# Side-chain replacements in a minibinder against a Rhodobacterales alpha/beta hydrolase

The starting design is a 68-residue minibinder, modelled with its first helix and one face of its sheet against a largely hydrophobic, helical patch on an alpha/beta hydrolase from Rhodobacterales. All structures and binding outcomes here are computational estimates, and none has been measured.

Target sequence: MEPAPFFQEISGGPSNGSAVWTTTRDGIRLRVGYWPAEQDVCGTIFLFPGRTEYIELQGRLARDLVAKGFSVLTIDWRGHGLSQRLLDDPATLHVEAFSDYQKDVDAFLQIATTLGMPKPWFLMANSMGGNIGLRATLQGLPVAACSFTAPMWGIEMSELQRLIASPVAWAACALGHGEAYVPGHDGKNYVSHAPFEGNRITFDSENYGYWVQQARTRPELQTAGSSLKWLRESLGECRRISKLKSPDLPCITFYGDCDEVVDKRAIQQRMAAWSNSEYVELKHAKHALLLERPDVRAAVISRTVERFLET

Starting design: MTTIDLSSEEMLNLLFSLWANPDDLDDDKFSVEMELRRSDDGDSVTITVDQFDKDGNGTRYTATFPLA

Predicted structure:
Amino acid sequence: MEPAPFFQEISGGPSNGSAVWTTTRDGIRLRVGYWPAEQDVCGTIFLFPGRTEYIELQGRLARDLVAKGFSVLTIDWRGHGLSQRLLDDPATLHVEAFSDYQKDVDAFLQIATTLGMPKPWFLMANSMGGNIGLRATLQGLPVAACSFTAPMWGIEMSELQRLIASPVAWAACALGHGEAYVPGHDGKNYVSHAPFEGNRITFDSENYGYWVQQARTRPELQTAGSSLKWLRESLGECRRISKLKSPDLPCITFYGDCDEVVDKRAIQQRMAAWSNSEYVELKHAKHALLLERPDVRAAVISRTVERFLET
Amino acid sequence: MTTIDLSSEEMLNLLFSLWANPDDLDDDKFSVEMELRRSDDGDSVTITVDQFDKDGNGTRYTATFPLA
Repeated sequence: MEPAPFFQEISGGPSNGSAVWTTTRDGIRLRVGYWPAEQDVCGTIFLFPGRTEYIELQGRLARDLVAKGFSVLTIDWRGHGLSQRLLDDPATLHVEAFSDYQKDVDAFLQIATTLGMPKPWFLMANSMGGNIGLRATLQGLPVAACSFTAPMWGIEMSELQRLIASPVAWAACALGHGEAYVPGHDGKNYVSHAPFEGNRITFDSENYGYWVQQARTRPELQTAGSSLKWLRESLGECRRISKLKSPDLPCITFYGDCDEVVDKRAIQQRMAAWSNSEYVELKHAKHALLLERPDVRAAVISRTVERFLET
Repeated sequence: MTTIDLSSEEMLNLLFSLWANPDDLDDDKFSVEMELRRSDDGDSVTITVDQFDKDGNGTRYTATFPLA
């Protein structure tokens, strides 16, 4: 395995973190990162990050999970972090087909096997990573249980935007504008330009500052708005997975009651149809639950670990 | 009902404008209805957007997009 850059000085995670390069079957170079647990080994947690996230952003979470005996394996999705960027403007978050992220999952699993990551394996998946993770579990991802934070099983939109989103995205792609930004998006990285006051990510100023400092120190890890093709593809995948039966896996899912990014109803509907599941709504919490206030963050971690140890 | 035939680019601009102004429906000044219809030969899609004011006066915008 070829070593990849890993910015330990910004991650805030255990000092034994590292990264490797891998290549998907369709030729996309990915960065995969890991932190091994060295004492009281309980298995491995796969962290599936959300849109705009990357490996180093997971450092504080990895510290807490490793302290509980879980090795951690995570990824820069195609178009994210130091993984291969997909457009001439590397800041644009783009994908040609949403199923391409499953090729990233396949490459990620090959790395888990090659590294001999301790079993059992578990999934923790955030936002877009929750969409990718649900599809992966339905396709046989070999995990014993899963935990979702604010999963993107639907995108939060106004009533008018809900009516026109699919036509907008489809028409734009049909006219050759699929690589242009979604209206209201641009080439500016969110945490680099949005003040903490009124932000859509977290109520916790310290964790917001952690992301801001990473964005300042390593702008090469950052991404910006989504392309119209990404929107078309994500809406299509949300619609497709809504029609599928839930997995049999033990599951816990969290949603912050102040979340403005993902569709709460899609989450409630999925959880109601998932027989071995628990749904937890967290009060006074925004979208990035694992970067929220310490009490919220601790509740997500402790409840997730309890669920995983019960399997 | 007044009908206005748009180019495909003009329809996309209309849709972007509606996207940017999502609160226009909140004050009951108008409502919007939309339909996508594939042609019988399958070679095109027509997008129809109907806008109605609060008195029920409607304007229909149509545009056709090739699928090739």

The binder's helix runs from the target's Leu175 and His177, past Val168, to Gln161 and Pro183. Its strands cover the target's Leu160, Leu163, Pro167 and Trp170. Throughout, residues numbered up to 68 belong to the binder and those above 150 to the target. Each candidate is built from the current lead, the best design so far, and ranked against it on predicted binding.

## 1. Val32 to Phe

Val32, on the second strand, packs against the target's Leu160 and Leu163. With Phe in its place, the candidate ranks far lower and is set aside. The ring only grazes those leucines, although Leu15 gains contact with Pro167. A compact, branched side chain probably fits here better than a large aromatic one.

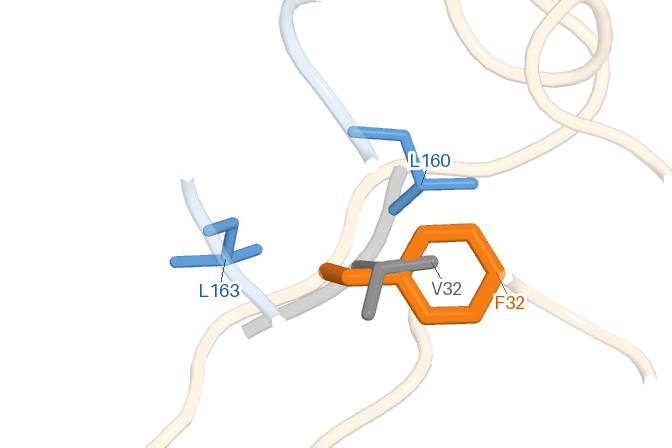
Val32 to Phe beside the target's Leu160 and Leu163, with the old side chain gray, the new one orange and target residues blue. These views use one predicted model apiece and draw its polar contacts as dashes; some don't hold up in repeat predictions, and the text doesn't count them.

## 2. Leu36 to Met

Further along the same strand, Leu36 rests on the target's Pro167. Replacing it with Met gives a candidate that ranks higher and becomes the current lead. Met36 keeps Pro167 and also reaches Trp170, while Leu15 adds contact with Pro167. The longer, flexible side chain likely helps by extending nonpolar packing onto the indole ring.

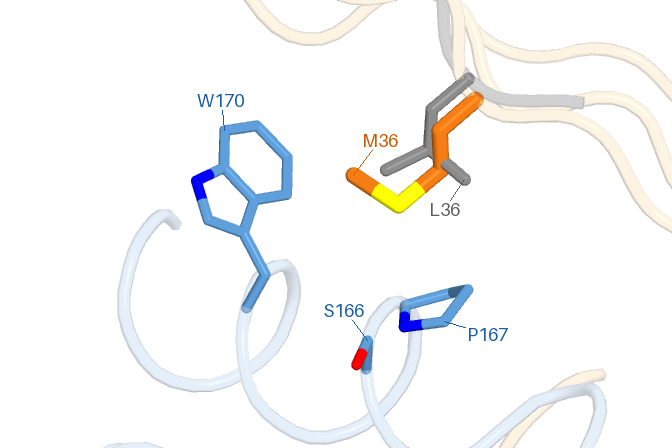
Leu36 to Met, with the target's Ser166, Pro167 and Trp170.

## 3. Leu15 to Tyr, Met34 to Lys and Met36 to Trp

All three original residues touch the target's Pro167. Helical Leu15 also meets Ile164 and Val168, while on the strand Met34 meets Leu163 and Met36 meets Trp170. The candidate ranks far lower and is dropped. It yields no reliable bound arrangement, so new contacts cannot be described. Two bulky rings and a charge may overload this nonpolar region, but their effects cannot be separated.

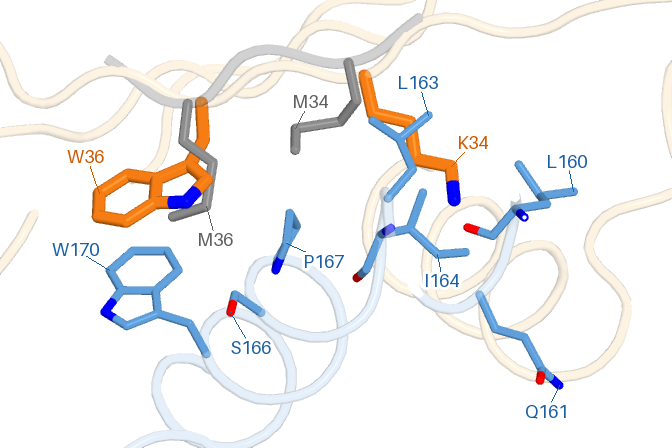
Met36 to Trp and Met34 to Lys, overlaid on the earlier design's pose near the target's Leu163, Ile164, Pro167 and Trp170.

## 4. Phe16 to Tyr, Glu33 to Ala and Phe65 to Leu

Phe16, in the helix, contacts the target's Val168, Pro183 and Leu228. Glu33 on the second strand brushes Leu163, and Phe65 on the fourth covers Trp170, Ala171 and Leu175. Together the replacements rank far lower, leaving the lead unchanged.

Tyr16 loses Leu228, Ala33 has no consistent contact, and Leu65 exchanges Trp170 and Leu175 for Ala174. Met36 gains Ser166 and Ile47 gains Pro167, but Glu9 loses Leu175, and both Glu9 and Leu12 lose His177. Loosening at this end of the interface may explain the fall, though no single replacement can be blamed.

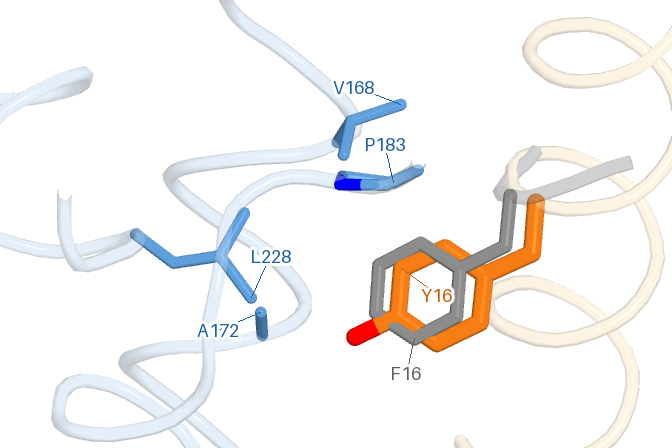
Phe16 to Tyr, with the target's Val168, Ala172, Pro183 and Leu228.

## 5. Glu9 to Thr

Early in the helix, Glu9 lies against the target's Leu175 and hydrogen-bonds to His177. The Thr candidate ranks about level with the current lead, which is retained. The shorter side chain loses the hydrogen bond and scarcely reaches Leu175, and Leu12 loses His177. These peripheral contacts apparently contribute little.

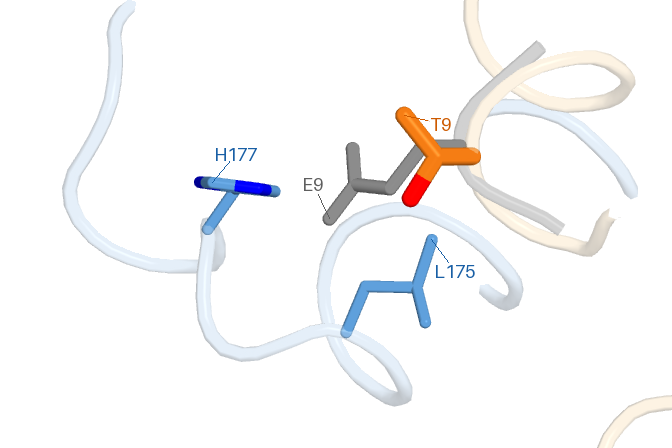
Glu9 to Thr, with the target's Leu175 and His177.

## 6. Glu33 to Leu

Here Glu33, with its marginal contact to the target's Leu163, is replaced alone. The candidate ranks far lower and is discarded. Leu33 makes no lasting contact with the target, a change too small to explain the outcome. Since neighbouring side chains alternate sides along a strand, position 33 probably faces away from the interface, where a polar residue may suit the binder's fold.

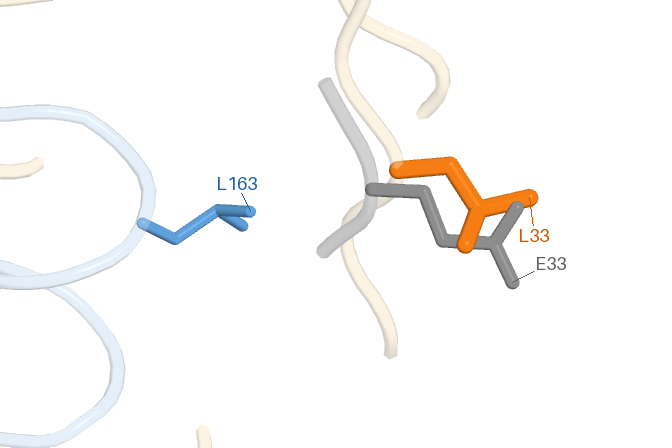
Glu33 to Leu, with the target's Leu163.

## 7. Glu33 to Met

The same glutamate, at the fringe of the target's Leu163, now becomes Met. This candidate ranks lower, by a smaller margin than the Leu version, and is not kept. Met33 brushes Leu163 much as Glu did, so contacts again offer no explanation. Both results fit an indirect benefit from the glutamate.

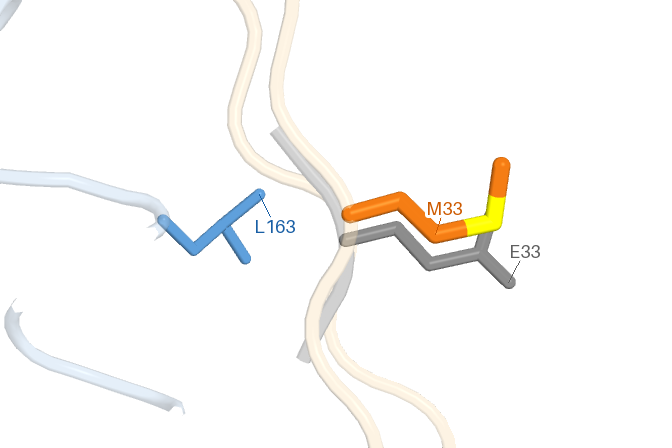
Glu33 to Met, with the target's Leu163.

## 8. Leu12 to Phe, Leu15 to Lys and Met34 to Gln

In the helix, Leu12 sits against the target's Ala171, Ala172, Leu175 and His177, and Leu15 against Ile164, Pro167 and Val168. On the sheet, Met34 contacts Leu163 and Pro167. The combination ranks far lower, and the lead stands. No dependable binding geometry emerges. Polar groups at 15 and 34 would be costly to bury, and Phe12 might crowd the alanines, but neither explanation is tested alone.

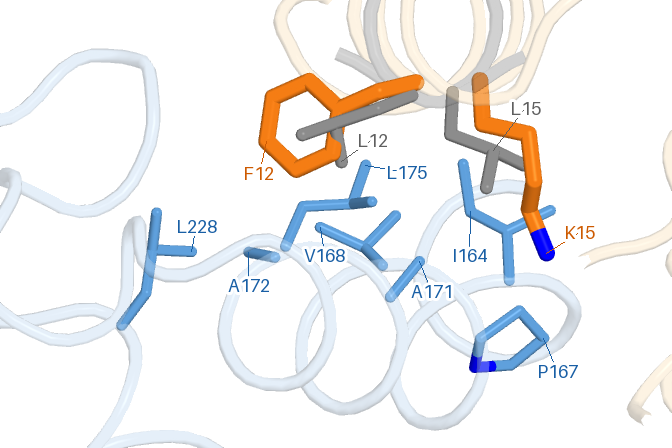
Leu12 to Phe and Leu15 to Lys, superposed on the earlier design's pose near the target's Ile164, Pro167, Val168, Ala171, Ala172 and Leu175.

## 9. Phe16 to Lys, Trp19 to Tyr and Leu25 to Tyr

Phe16 touches the target's Val168, Pro183 and Leu228, while Leu25, in a loop, touches Leu160. Trp19 in the helix spans Met157, Gln161, Ile164, Ala165, Val182, Pro183 and Leu231. It hydrogen-bonds through its backbone to Gln161 and also bonds to the backbone of Pro183. The candidate ranks higher, and all three replacements enter the current lead.

Lys16 retains only Pro183. Tyr19 gives up Met157, Leu231 and the hydrogen bond to Pro183, but keeps the bond to Gln161 and gains Val168. Tyr25 stays on Leu160, and Leu18 gains Ile164. The smaller ring at 19 may let the helix settle more comfortably, although the gain belongs to the set as a whole.

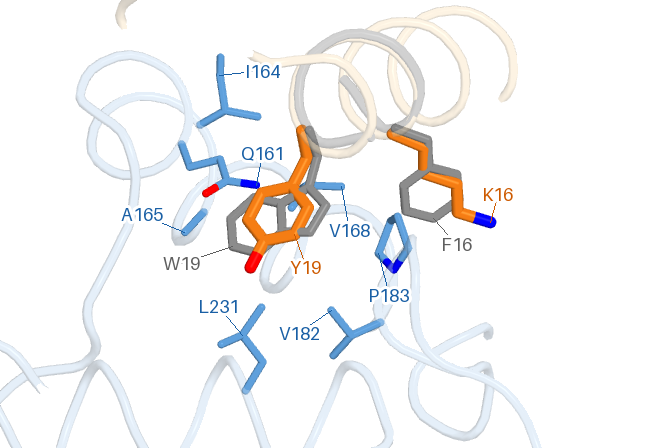
Trp19 to Tyr and Phe16 to Lys, with target residues including Gln161, Ile164, Ala165, Val168, Val182 and Pro183.

## 10. Lys16 to Leu, Ala20 to Pro and Leu67 to Met

In the helix, Lys16 rests on the target's Pro183 and Ala20 grazes it. Leu67, near the binder's C-terminus, contacts Trp170. This candidate ranks far lower and goes no further.

Leu16 adds Val168, Met67 keeps Trp170 and Met34 gains Ile164. However, Pro20 has no stable contact, Leu18 loses Leu160, and Tyr19 loses its backbone hydrogen bond to Gln161. Proline lacks an amide hydrogen and could distort the helix beside Tyr19, a plausible cause that this combination cannot establish.

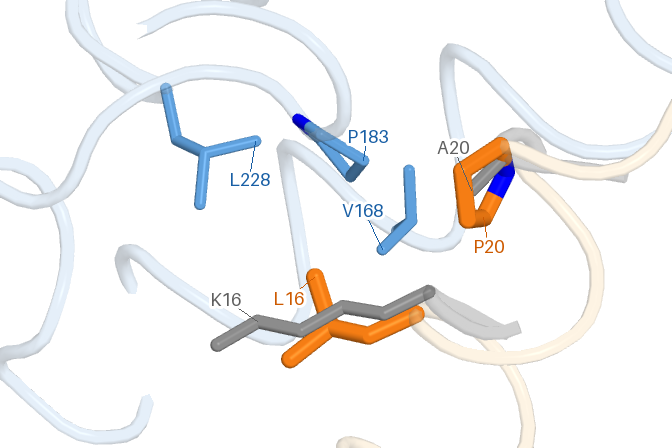
Lys16 to Leu and Ala20 to Pro, with the target's Val168, Pro183 and Leu228.

## 11. Asp26 to Met

Asp26 lies in a loop and has no regular contact with the target. With Met there, the rank is essentially unchanged, and Asp is kept. Met26 also stays clear of the target, so its nonpolar surface presumably has nothing to act on.

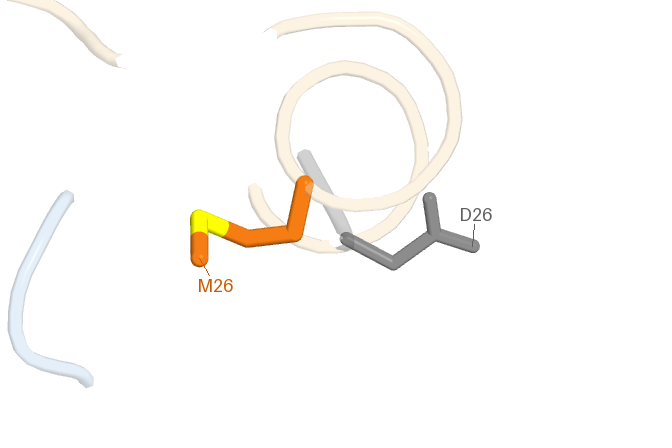
Asp26 to Met, with no target residue close enough to draw.

## 12. Ser7 to Thr

Ser7, in the loop just before the helix, makes no persistent target contact. The Thr candidate ranks about the same and is not adopted. Thr7 likewise stays off the target, consistent with a conservative replacement outside the interface.

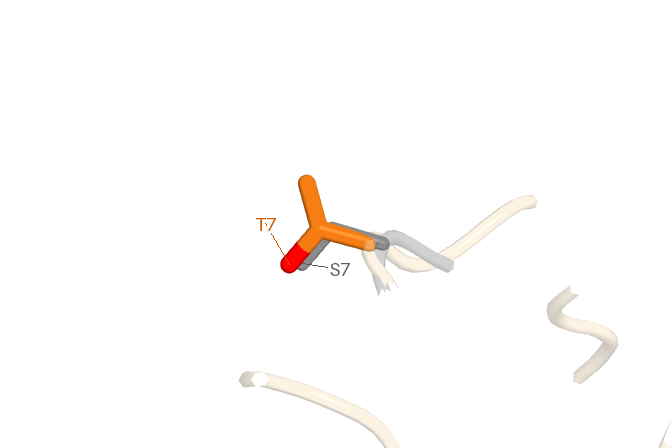
Ser7 to Thr, with no target residue within drawing range.

## 13. Ser8 to Leu, Leu15 to Met and Glu33 to Arg

In the helix, Ser8 touches the target's Leu175, and Leu15 packs against Ile164, Pro167 and Val168. Glu33, on the sheet, skims Leu163. The candidate ranks far lower and is rejected. Its placement on the target is too uncertain to assign contacts. The charge reversal at 33 is a suspect, given the earlier single replacements there, but either helix change could contribute.

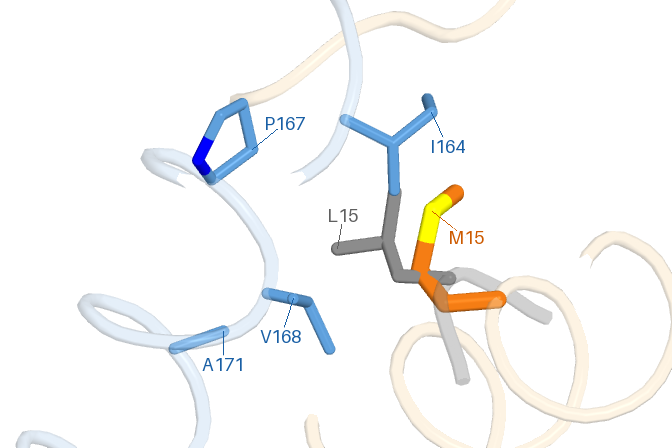
Leu15 to Met, laid onto the earlier design's pose beside the target's Ile164, Pro167, Val168 and Ala171.

## 14. Gln51 to Ile

Gln51 sits on the third strand, without sustained target contact. Replacing it with Ile produces a candidate that ranks higher and takes the lead. Ile51 remains off the target, while Pro22 gains contact with Leu160 and Leu18 loses it. This exchange does not clearly explain the gain. Beta-branched isoleucine favors strands and may steady the sheet.

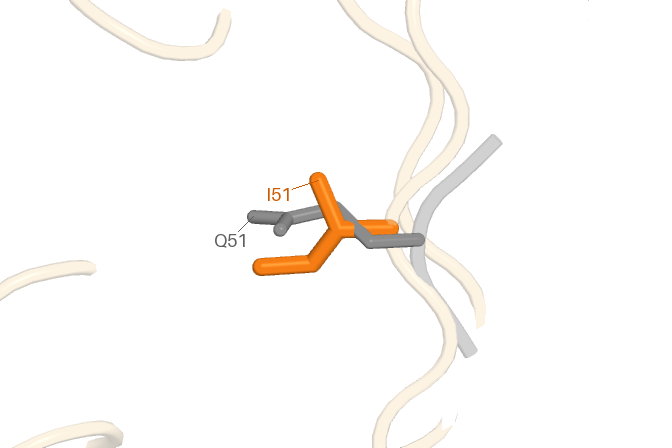
Gln51 to Ile, with no target residue near enough to show.

## The final design and what the target favors

The best design is candidate 14, which carries Met36, Lys16, Tyr19, Tyr25 and Ile51. It ranks far higher than the start in predicted binding, and its interface is modelled with confidence.

Final design: MTTIDLSSEEMLNLLKSLYANPDDYDDDKFSVEMEMRRSDDGDSVTITVDIFDKDGNGTRYTATFPLA

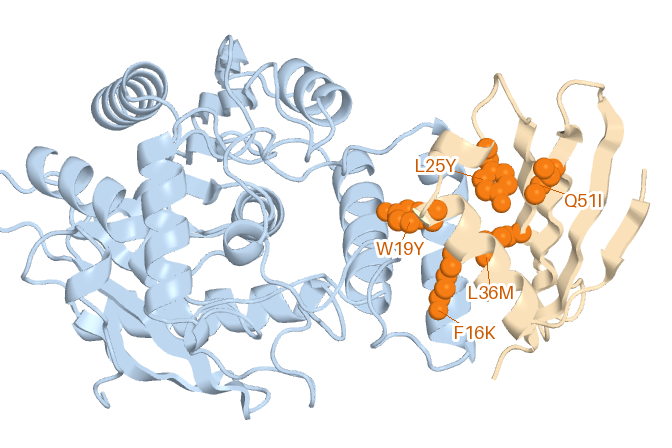
The final complex, with the target pale blue, the binder pale orange and side chains that differ from the start as orange spheres.

The predictions favor nonpolar coverage of the target's helical patch from Leu160 to Leu175. On the binder's helix, Leu12 and Leu15 supply aliphatic packing, while aromatic Tyr19 lies between Val168 and Pro183 and hydrogen-bonds to Gln161. Tyr19 is favored in company with Lys16 and Tyr25. On the sheet, the models prefer compact Val32 against Leu160 and flexible Met36 across Pro167 and Trp170. Met34 covers Leu163 and Ile164, and Val45, Ile47, Phe65 and Leu67 surround Trp170.

Away from the main contacts, the predictions favor Glu33 and Ile51, and are indifferent to the replacements tried at 7, 9 and 26. They argue against Phe at 32 and against Leu or Met at 33. On weaker evidence, drawn only from combined replacements, they also discourage disturbing Leu15, making position 34 polar, shrinking Phe65 or placing proline at 20.